Shaping a helical minibinder against a thermonuclease family protein

A surface that mixes greasy side chains with positive charges and exposed backbone poses an awkward problem: a binder must cover the nonpolar parts without stranding polar groups that would otherwise bond to water. Such was the site on this target, a thermonuclease family protein from Desulfovibrionaceae, or possibly one domain of it. All structures and outcomes described here were computed, and none was measured.

The target sequence: MDAVVMRIVDGDTIIVDIPDLPPVIGKNIGIRISGCDTPELHDKRPEMRTLAIQAKHFVTTLLQGRKIRLKNIKRGKYFRLIADVEVGESSLSTLLIDKGFARPYSGGKRNW

The starting binder, a 74-residue minibinder: QIYEMILENYKENFDDLENWMDDDEFEDILDDVLSFLQRLKDSAETGEGSDEYYKMYKKHYKILKKVLKKRRKQ

Folding the sequences together gives this model.
Amino acid sequence: MDAVVMRIVDGDTIIVDIPDLPPVIGKNIGIRISGCDTPELHDKRPEMRTLAIQAKHFVTTLLQGRKIRLKNIKRGKYFRLIADVEVGESSLSTLLIDKGFARPYSGGKRNW
Amino acid sequence: QIYEMILENYKENFDDLENWMDDDEFEDILDDVLSFLQRLKDSAETGEGSDEYYKMYKKHYKILKKVLKKRRKQ
């Protein structure tokens, strides 16, 4: 499903519009990027906050003004969805892990 | 279908909103709720199915008000 990136929340969470859906359910949708976990922007450890900022910046630069593709869309926590995110032919979670901005994550306790 | 999943997710989450009042993430939840309510109001004013969207807006707005009033008393 095609989506337009509206805002980057952090390295593993983005806000998108899904144009093929009615605006009432297709605008300002929170997407948790499936398969990875990035550090929290408010981590108490300075090195983790720096990495979280770098991850967010990387995702912002990569996704800003671009269409993305959402796959394997699942219900996430609260009002958010979980999805695999593709940019061109690349998996965003794989790119984040390969760059060292994220660790593999499939649920459960987060360890940074 | 993705459309139905998103819509049901919103409807079900309003039933659970009171259960999340004390969660550390409640402010993020509230932002999502307010965004949805705004979209319902906008769609009711400008589009097809306006009566249904207005009814949903009123119903869910009442739920939010009750939850916020209860949270404030805690």

The site included a largely nonpolar loop from the target's Leu21 to Ile25, and a stretch from Ile73 to Leu81 in which lysines and arginines flanked the aromatic pair Tyr78 and Phe79. The binder met it mainly with its first two helices. Each round was compared with the reference, the best design up to that point, which was initially the starting binder.

Round 1 tried Arg39→Glu in the binder's second helix. The arginine lay against the target's Val24 and Lys27 and hydrogen-bonded to the backbone of both. Put simply, the swap was predicted to loosen binding, and it was dropped. The variant had no dependable pose, so its contacts were unknown. Arginine can donate hydrogen bonds to backbone carbonyls and glutamate cannot, which may have mattered more than any attraction to Lys27.

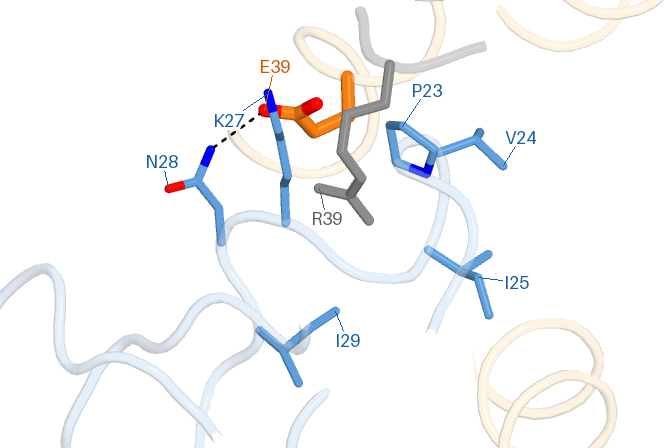
Arg39→Glu near the target's Val24 and Lys27, with the old side chain in gray, the new one in orange and target residues in blue. These views use one predicted model apiece and draw its polar contacts as dashes; the discussion ignores those that don't recur across predictions.

Round 2 made Asn13→Phe in the first helix, where the asparagine touched the target's Tyr78 and Phe79 and bonded to the Tyr78 backbone. The swap left predicted affinity about the same, and the reference stood. Phenylalanine touched both rings but gave up the backbone bond, and the binder's Asp23 lost its hydrogen bond to Tyr78. Added nonpolar contact perhaps offset these losses.

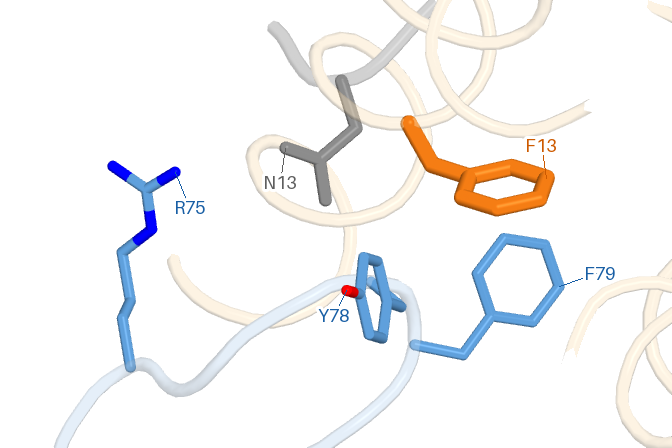
Asn13→Phe with the target's Arg75, Tyr78 and Phe79.

Round 3 tested Trp20→Val, at a first-helix residue that rested on the target's Tyr78. Modelled binding suffered, and the swap was discarded. No reliable pose emerged. Valine is nonpolar, but it was probably too short to replace a broad ring against the tyrosine.

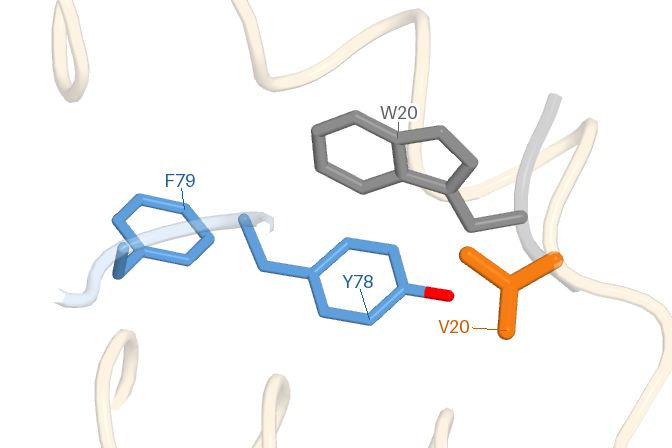
Trp20→Val, laid onto the reference pose, with the target's Tyr78 and Phe79.

Round 4 combined Ile2→Leu and Trp20→Gly, both in the first helix. Ile2 touched the target's Met1 and Ile73, while Trp20 covered Tyr78. Set against the reference, the variant was a weaker binder in the prediction and was not kept. Its placement was uncertain. Losing the ring was a plausible cause, but this round could not separate the two swaps.

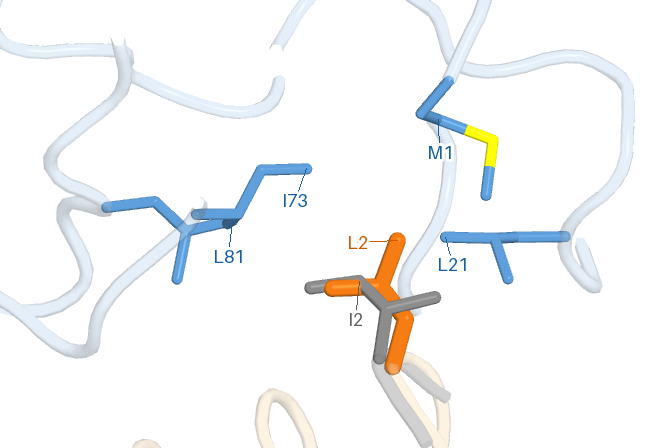
Ile2→Leu with the target's Met1, Leu21, Ile73 and Leu81.

Round 5 paired Tyr10→Met with Arg39→Gly. Tyr10, in the first helix, leaned on the target's Phe79, and Arg39 held the backbone at Val24 and Lys27. According to the prediction, this variant bound worse than the reference, which stayed in place. There was no trustworthy pose to inspect. Either the missing ring or the missing hydrogen-bond donor could have been responsible.

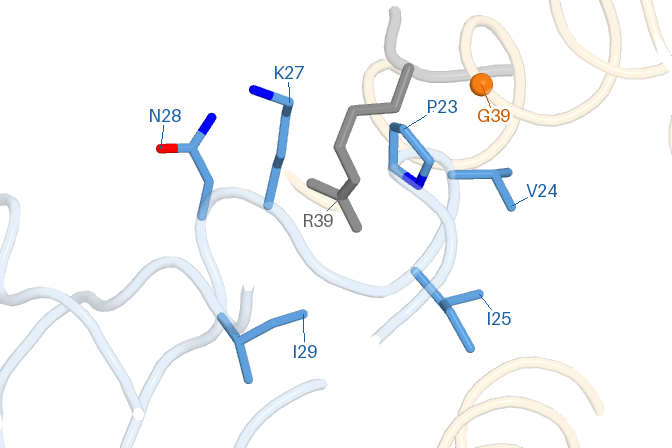
Arg39→Gly beside the target's Val24, Ile25 and Lys27.

Round 6 tried Trp20→Phe, again changing the residue that lay on the target's Tyr78. The binder was expected to stick about as tightly as before, so tryptophan stayed. Phenylalanine kept the contact with Tyr78, suggesting that a smaller aromatic ring could do the same job.

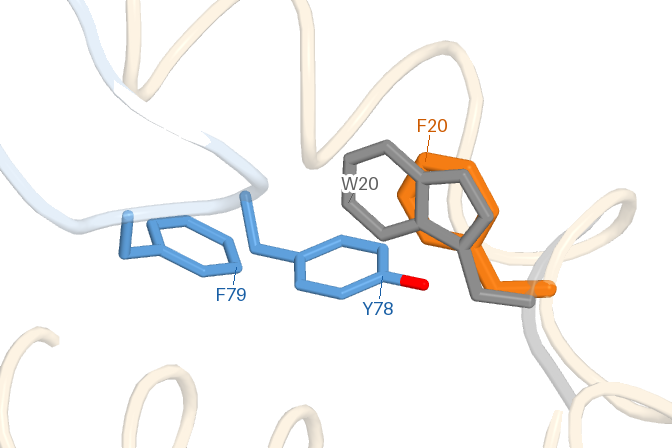
Trp20→Phe with the target's Tyr78 and Phe79.

Round 7 made Trp20→Gly alone, removing the side chain that met Tyr78. This lowered predicted affinity and was rejected. The model could not place the variant with confidence. Glycine offers no packing surface and also destabilizes helices, but the results with valine and phenylalanine pointed to the missing ring. This swap could thus account for round 4, leaving the effect of Ile2→Leu unknown.

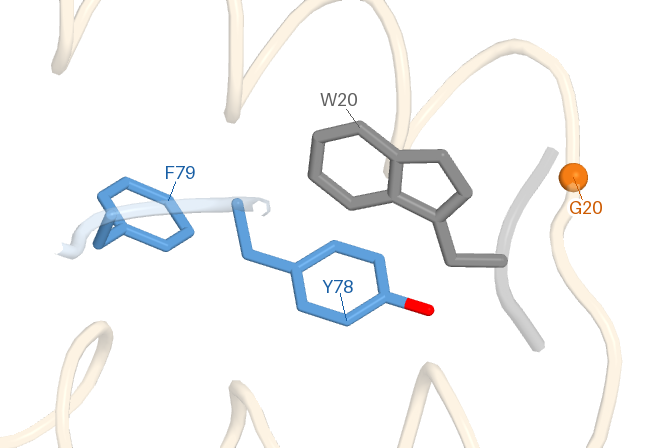
Trp20→Gly, laid onto the reference pose, with the target's Tyr78 and Phe79.

Round 8 tested Asn13→Thr, replacing the amide that touched the target's Tyr78 and Phe79 and bonded to the Tyr78 backbone. Computed binding was essentially unaffected, and the reference was retained. Threonine touched both rings without that bond. The binder's Trp20 and Asp23 let go of Tyr78 as Asp16 moved onto it, while Met5 reached the target's Leu81 and Asn9 bonded to the Arg80 backbone. These rearrangements may have balanced out, and position 13 appeared tolerant.

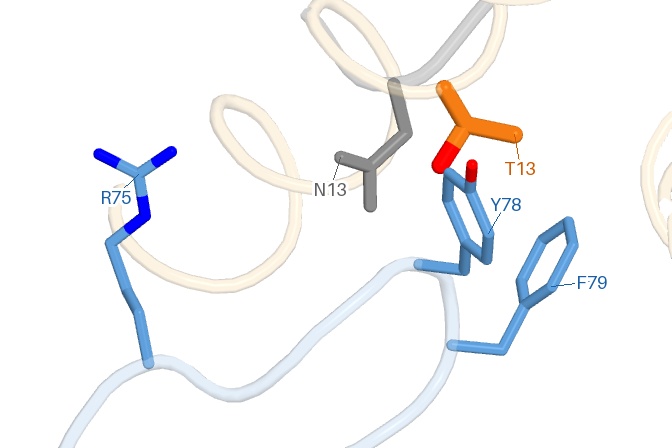
Asn13→Thr with the target's Arg75, Tyr78 and Phe79.

Round 9 put Arg39→Phe at the position that touched and hydrogen-bonded to the target's Val24 and Lys27. The variant was predicted to be a weaker binder than the reference and was set aside. Its pose was unresolved. Since neither an acid nor a ring had substituted for arginine, a long hydrogen-bond donor seemed to suit this loop.

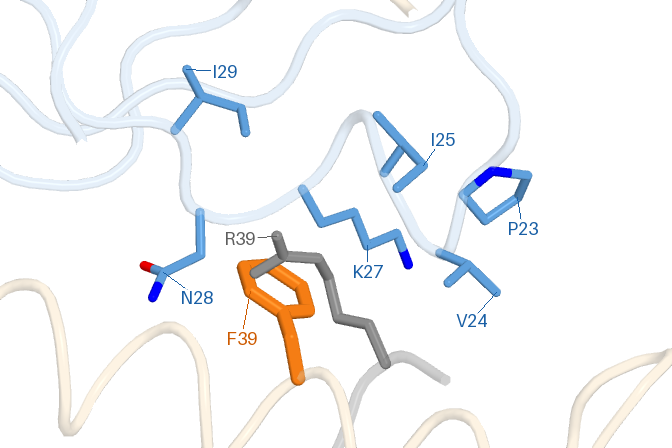
Arg39→Phe near the target's Pro23, Val24 and Lys27.

Round 10 made Asn9→Gln in the first helix, where the asparagine lay against the target's Arg75 and hydrogen-bonded to it. The prediction had this variant binding better, and it became the reference. Glutamine gave up that bond but still touched Arg75, reached Phe79, and bonded to the backbone of Tyr78 and Arg80. Its extra methylene probably carried the amide far enough to engage the main chain there.

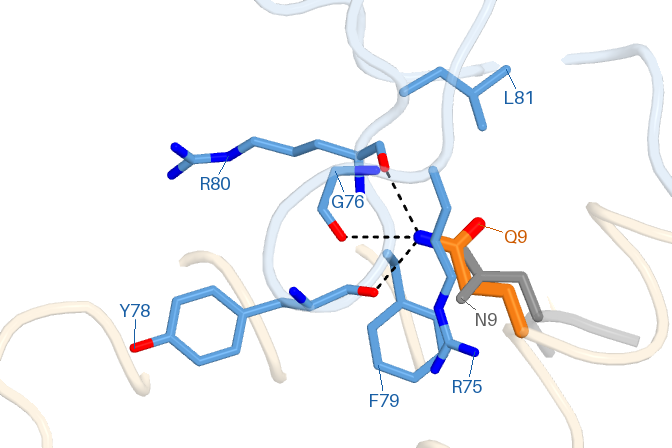
Asn9→Gln with the target's Arg75, Tyr78, Phe79 and Arg80.

Round 11 tried Glu12→Gln, one helical turn along, where the glutamate formed a salt bridge with the target's Arg75. The swap was predicted to tighten binding and was carried forward. Glutamine only grazed Arg75, so the contacts did not explain the gain. An exposed salt bridge can be worth little, because both charges are already well solvated.

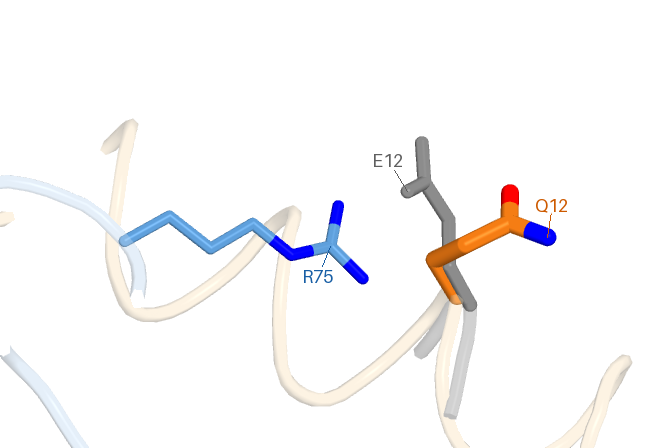
Glu12→Gln with the target's Arg75.

Round 12 tested Phe14→Leu, at a first-helix residue that by then only brushed the target's Phe79. Predicted affinity fell sharply, and phenylalanine stayed. Leucine did pack against Phe79, but the binder's Glu25 lost a salt bridge to the target's Arg80, and Arg39 lost its bond to the Lys27 backbone. Such distant changes suggested that Phe14 helped position the binder's helices.

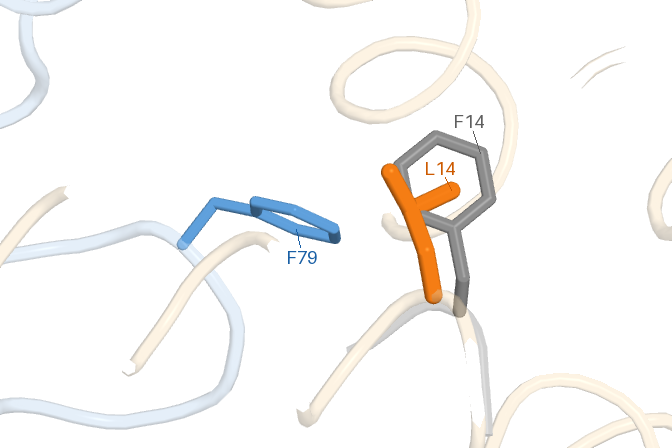
Phe14→Leu with the target's Phe79.

Round 13 made Val33→Ala in the second helix, where valine pressed on the target's Phe79. Modelled binding improved, and this variant took over as the reference. Alanine still touched Phe79, the binder's Phe14 and Ile29 settled against that ring, and Arg39 gained a bond to the backbone of the target's Pro23. The smaller residue probably let the ring sit more snugly, and alanine also suits a helix better than valine.

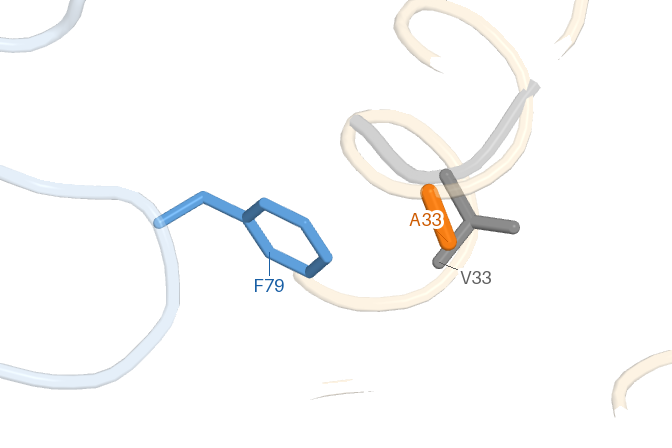
Val33→Ala with the target's Phe79.

Round 14 tried Ala33→Gly, removing the methyl group that touched Phe79. Beside the reference, this was a much weaker binder in the model, so alanine remained. Glycine hardly met the ring, and a new contact between the binder's Phe36 and the target's Val24 did not compensate. A methyl seemed the best fit of those tried, with glycine likely leaving a gap and a floppier helix.

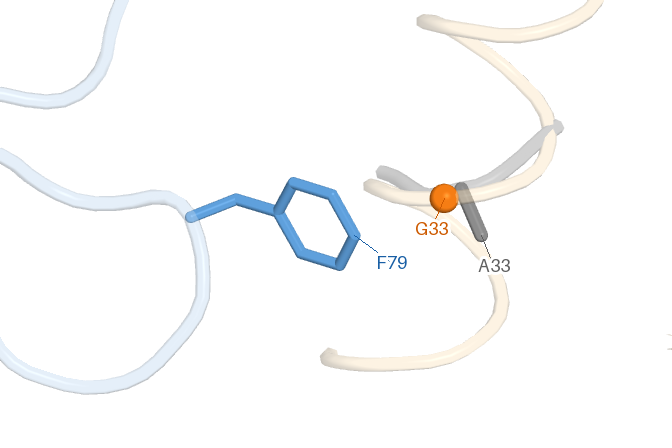
Ala33→Gly with the target's Phe79.

Round 15 combined Tyr3→Phe and Ser35→Asp. Tyr3, in the first helix, lay on the target's Pro22 and Ile25, whereas Ser35, in the second, had no lasting target contact. The variant was predicted to bind better, and both swaps entered the reference. Phe3 kept the old contacts and added Val24, while Asp35 only skimmed Lys27 and Asn28. The binder's Ser43 also reached Val24, and Leu7 left Ile25. Shedding a hydroxyl beside a greasy loop could have helped, as could an acid near a lysine, but neither swap was tested alone.

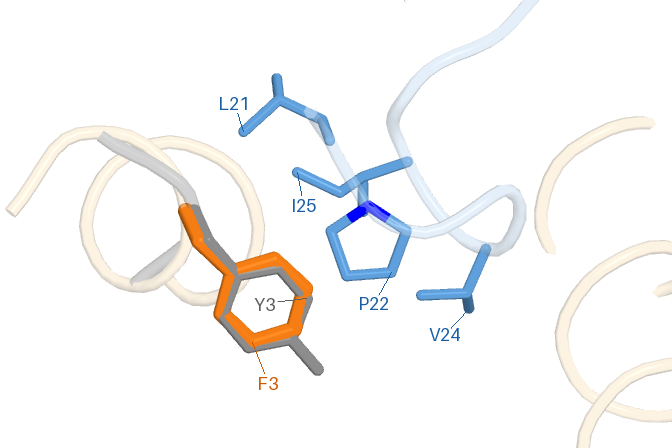
Tyr3→Phe with the target's Leu21, Pro22, Val24 and Ile25.

Round 16 tested Asp32→Glu, at a second-helix residue resting against the target's Phe79. The binder was expected to hold less tightly, and the swap was dropped. Glutamate kept that contact and formed a salt bridge to the target's Arg80, but the binder's Glu25 lost its own bridge to that arginine. Ile29 also left Phe79, and Ser43 left Val24. The longer acid apparently traded one ion pair for another while disturbing the packing.

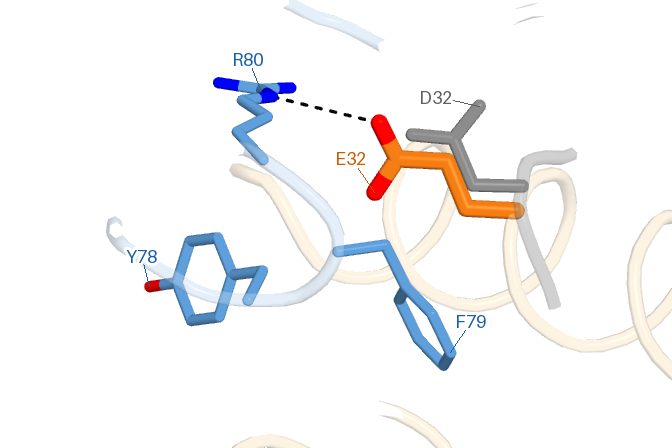
Asp32→Glu with the target's Tyr78, Phe79 and Arg80.

Round 17 made the reversion Gln9→Asn. In the reference, glutamine lay on the target's Arg75 and bonded to the backbone of Gly76, Tyr78 and Arg80. The swap greatly lowered predicted affinity, and glutamine was kept. Asparagine touched Arg75 and Leu81 and held the Gly76 and Arg80 bonds, but missed Tyr78. The binder's Tyr10 lost its bond to the Phe79 backbone, Phe3 left Val24 and Glu25 left Tyr78, although Leu7 regained Ile25. As in round 10, the amide's reach seemed to matter.

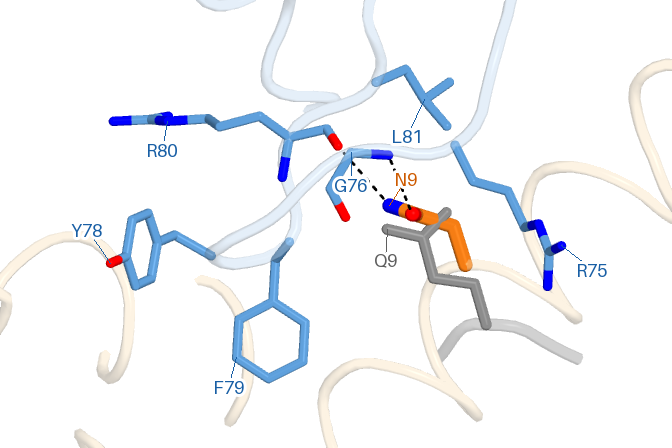
Gln9→Asn with the target's Arg75, Gly76, Tyr78, Arg80 and Leu81.

The best design overall came from round 15 and carried Tyr3→Phe, Asn9→Gln, Glu12→Gln, Val33→Ala and Ser35→Asp. It was predicted to bind far better than the starting binder, with a confidently modelled interface.

Its sequence: QIFEMILEQYKQNFDDLENWMDDDEFEDILDDALDFLQRLKDSAETGEGSDEYYKMYKKHYKILKKVLKKRRKQ

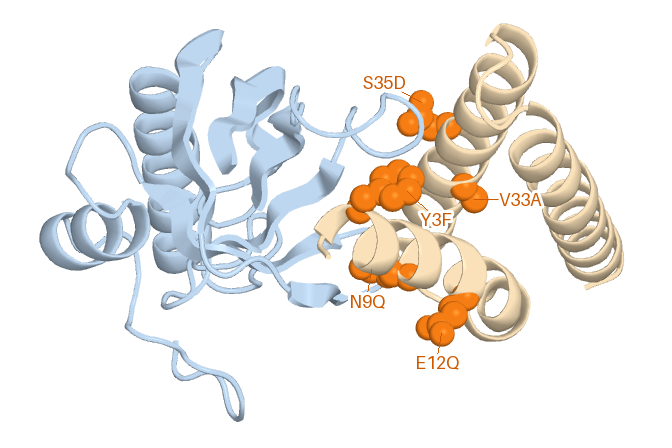
The whole final complex, with the target in pale blue, the binder in pale orange and the side chains that differ from the start as orange spheres.

For this target, the predictions favored a close nonpolar fit around its Tyr78 and Phe79, together with hydrogen bonds to exposed backbone. On the binder, that meant an aromatic ring at position 20, phenylalanine at 14, alanine at 33, glutamine at 9 to reach the backbone from Gly76 to Arg80, and arginine at 39 beside the loop around Val24. Phe3 covered that loop and was favored jointly with Asp35. Ile2, Met5, Ile6, Tyr10 and Ile29 supplied further packing, though none was varied alone. Position 13 tolerated quite different side chains, and neutral glutamine was preferred to glutamate at 12.

The predictions argued against valine or glycine at 20, leucine at 14, glycine at 33, the shorter amide at 9, and an acid or a ring at 39. They also gave no reason to chase salt bridges with the target's arginines: the longer acid at 32 made one and still lowered predicted affinity.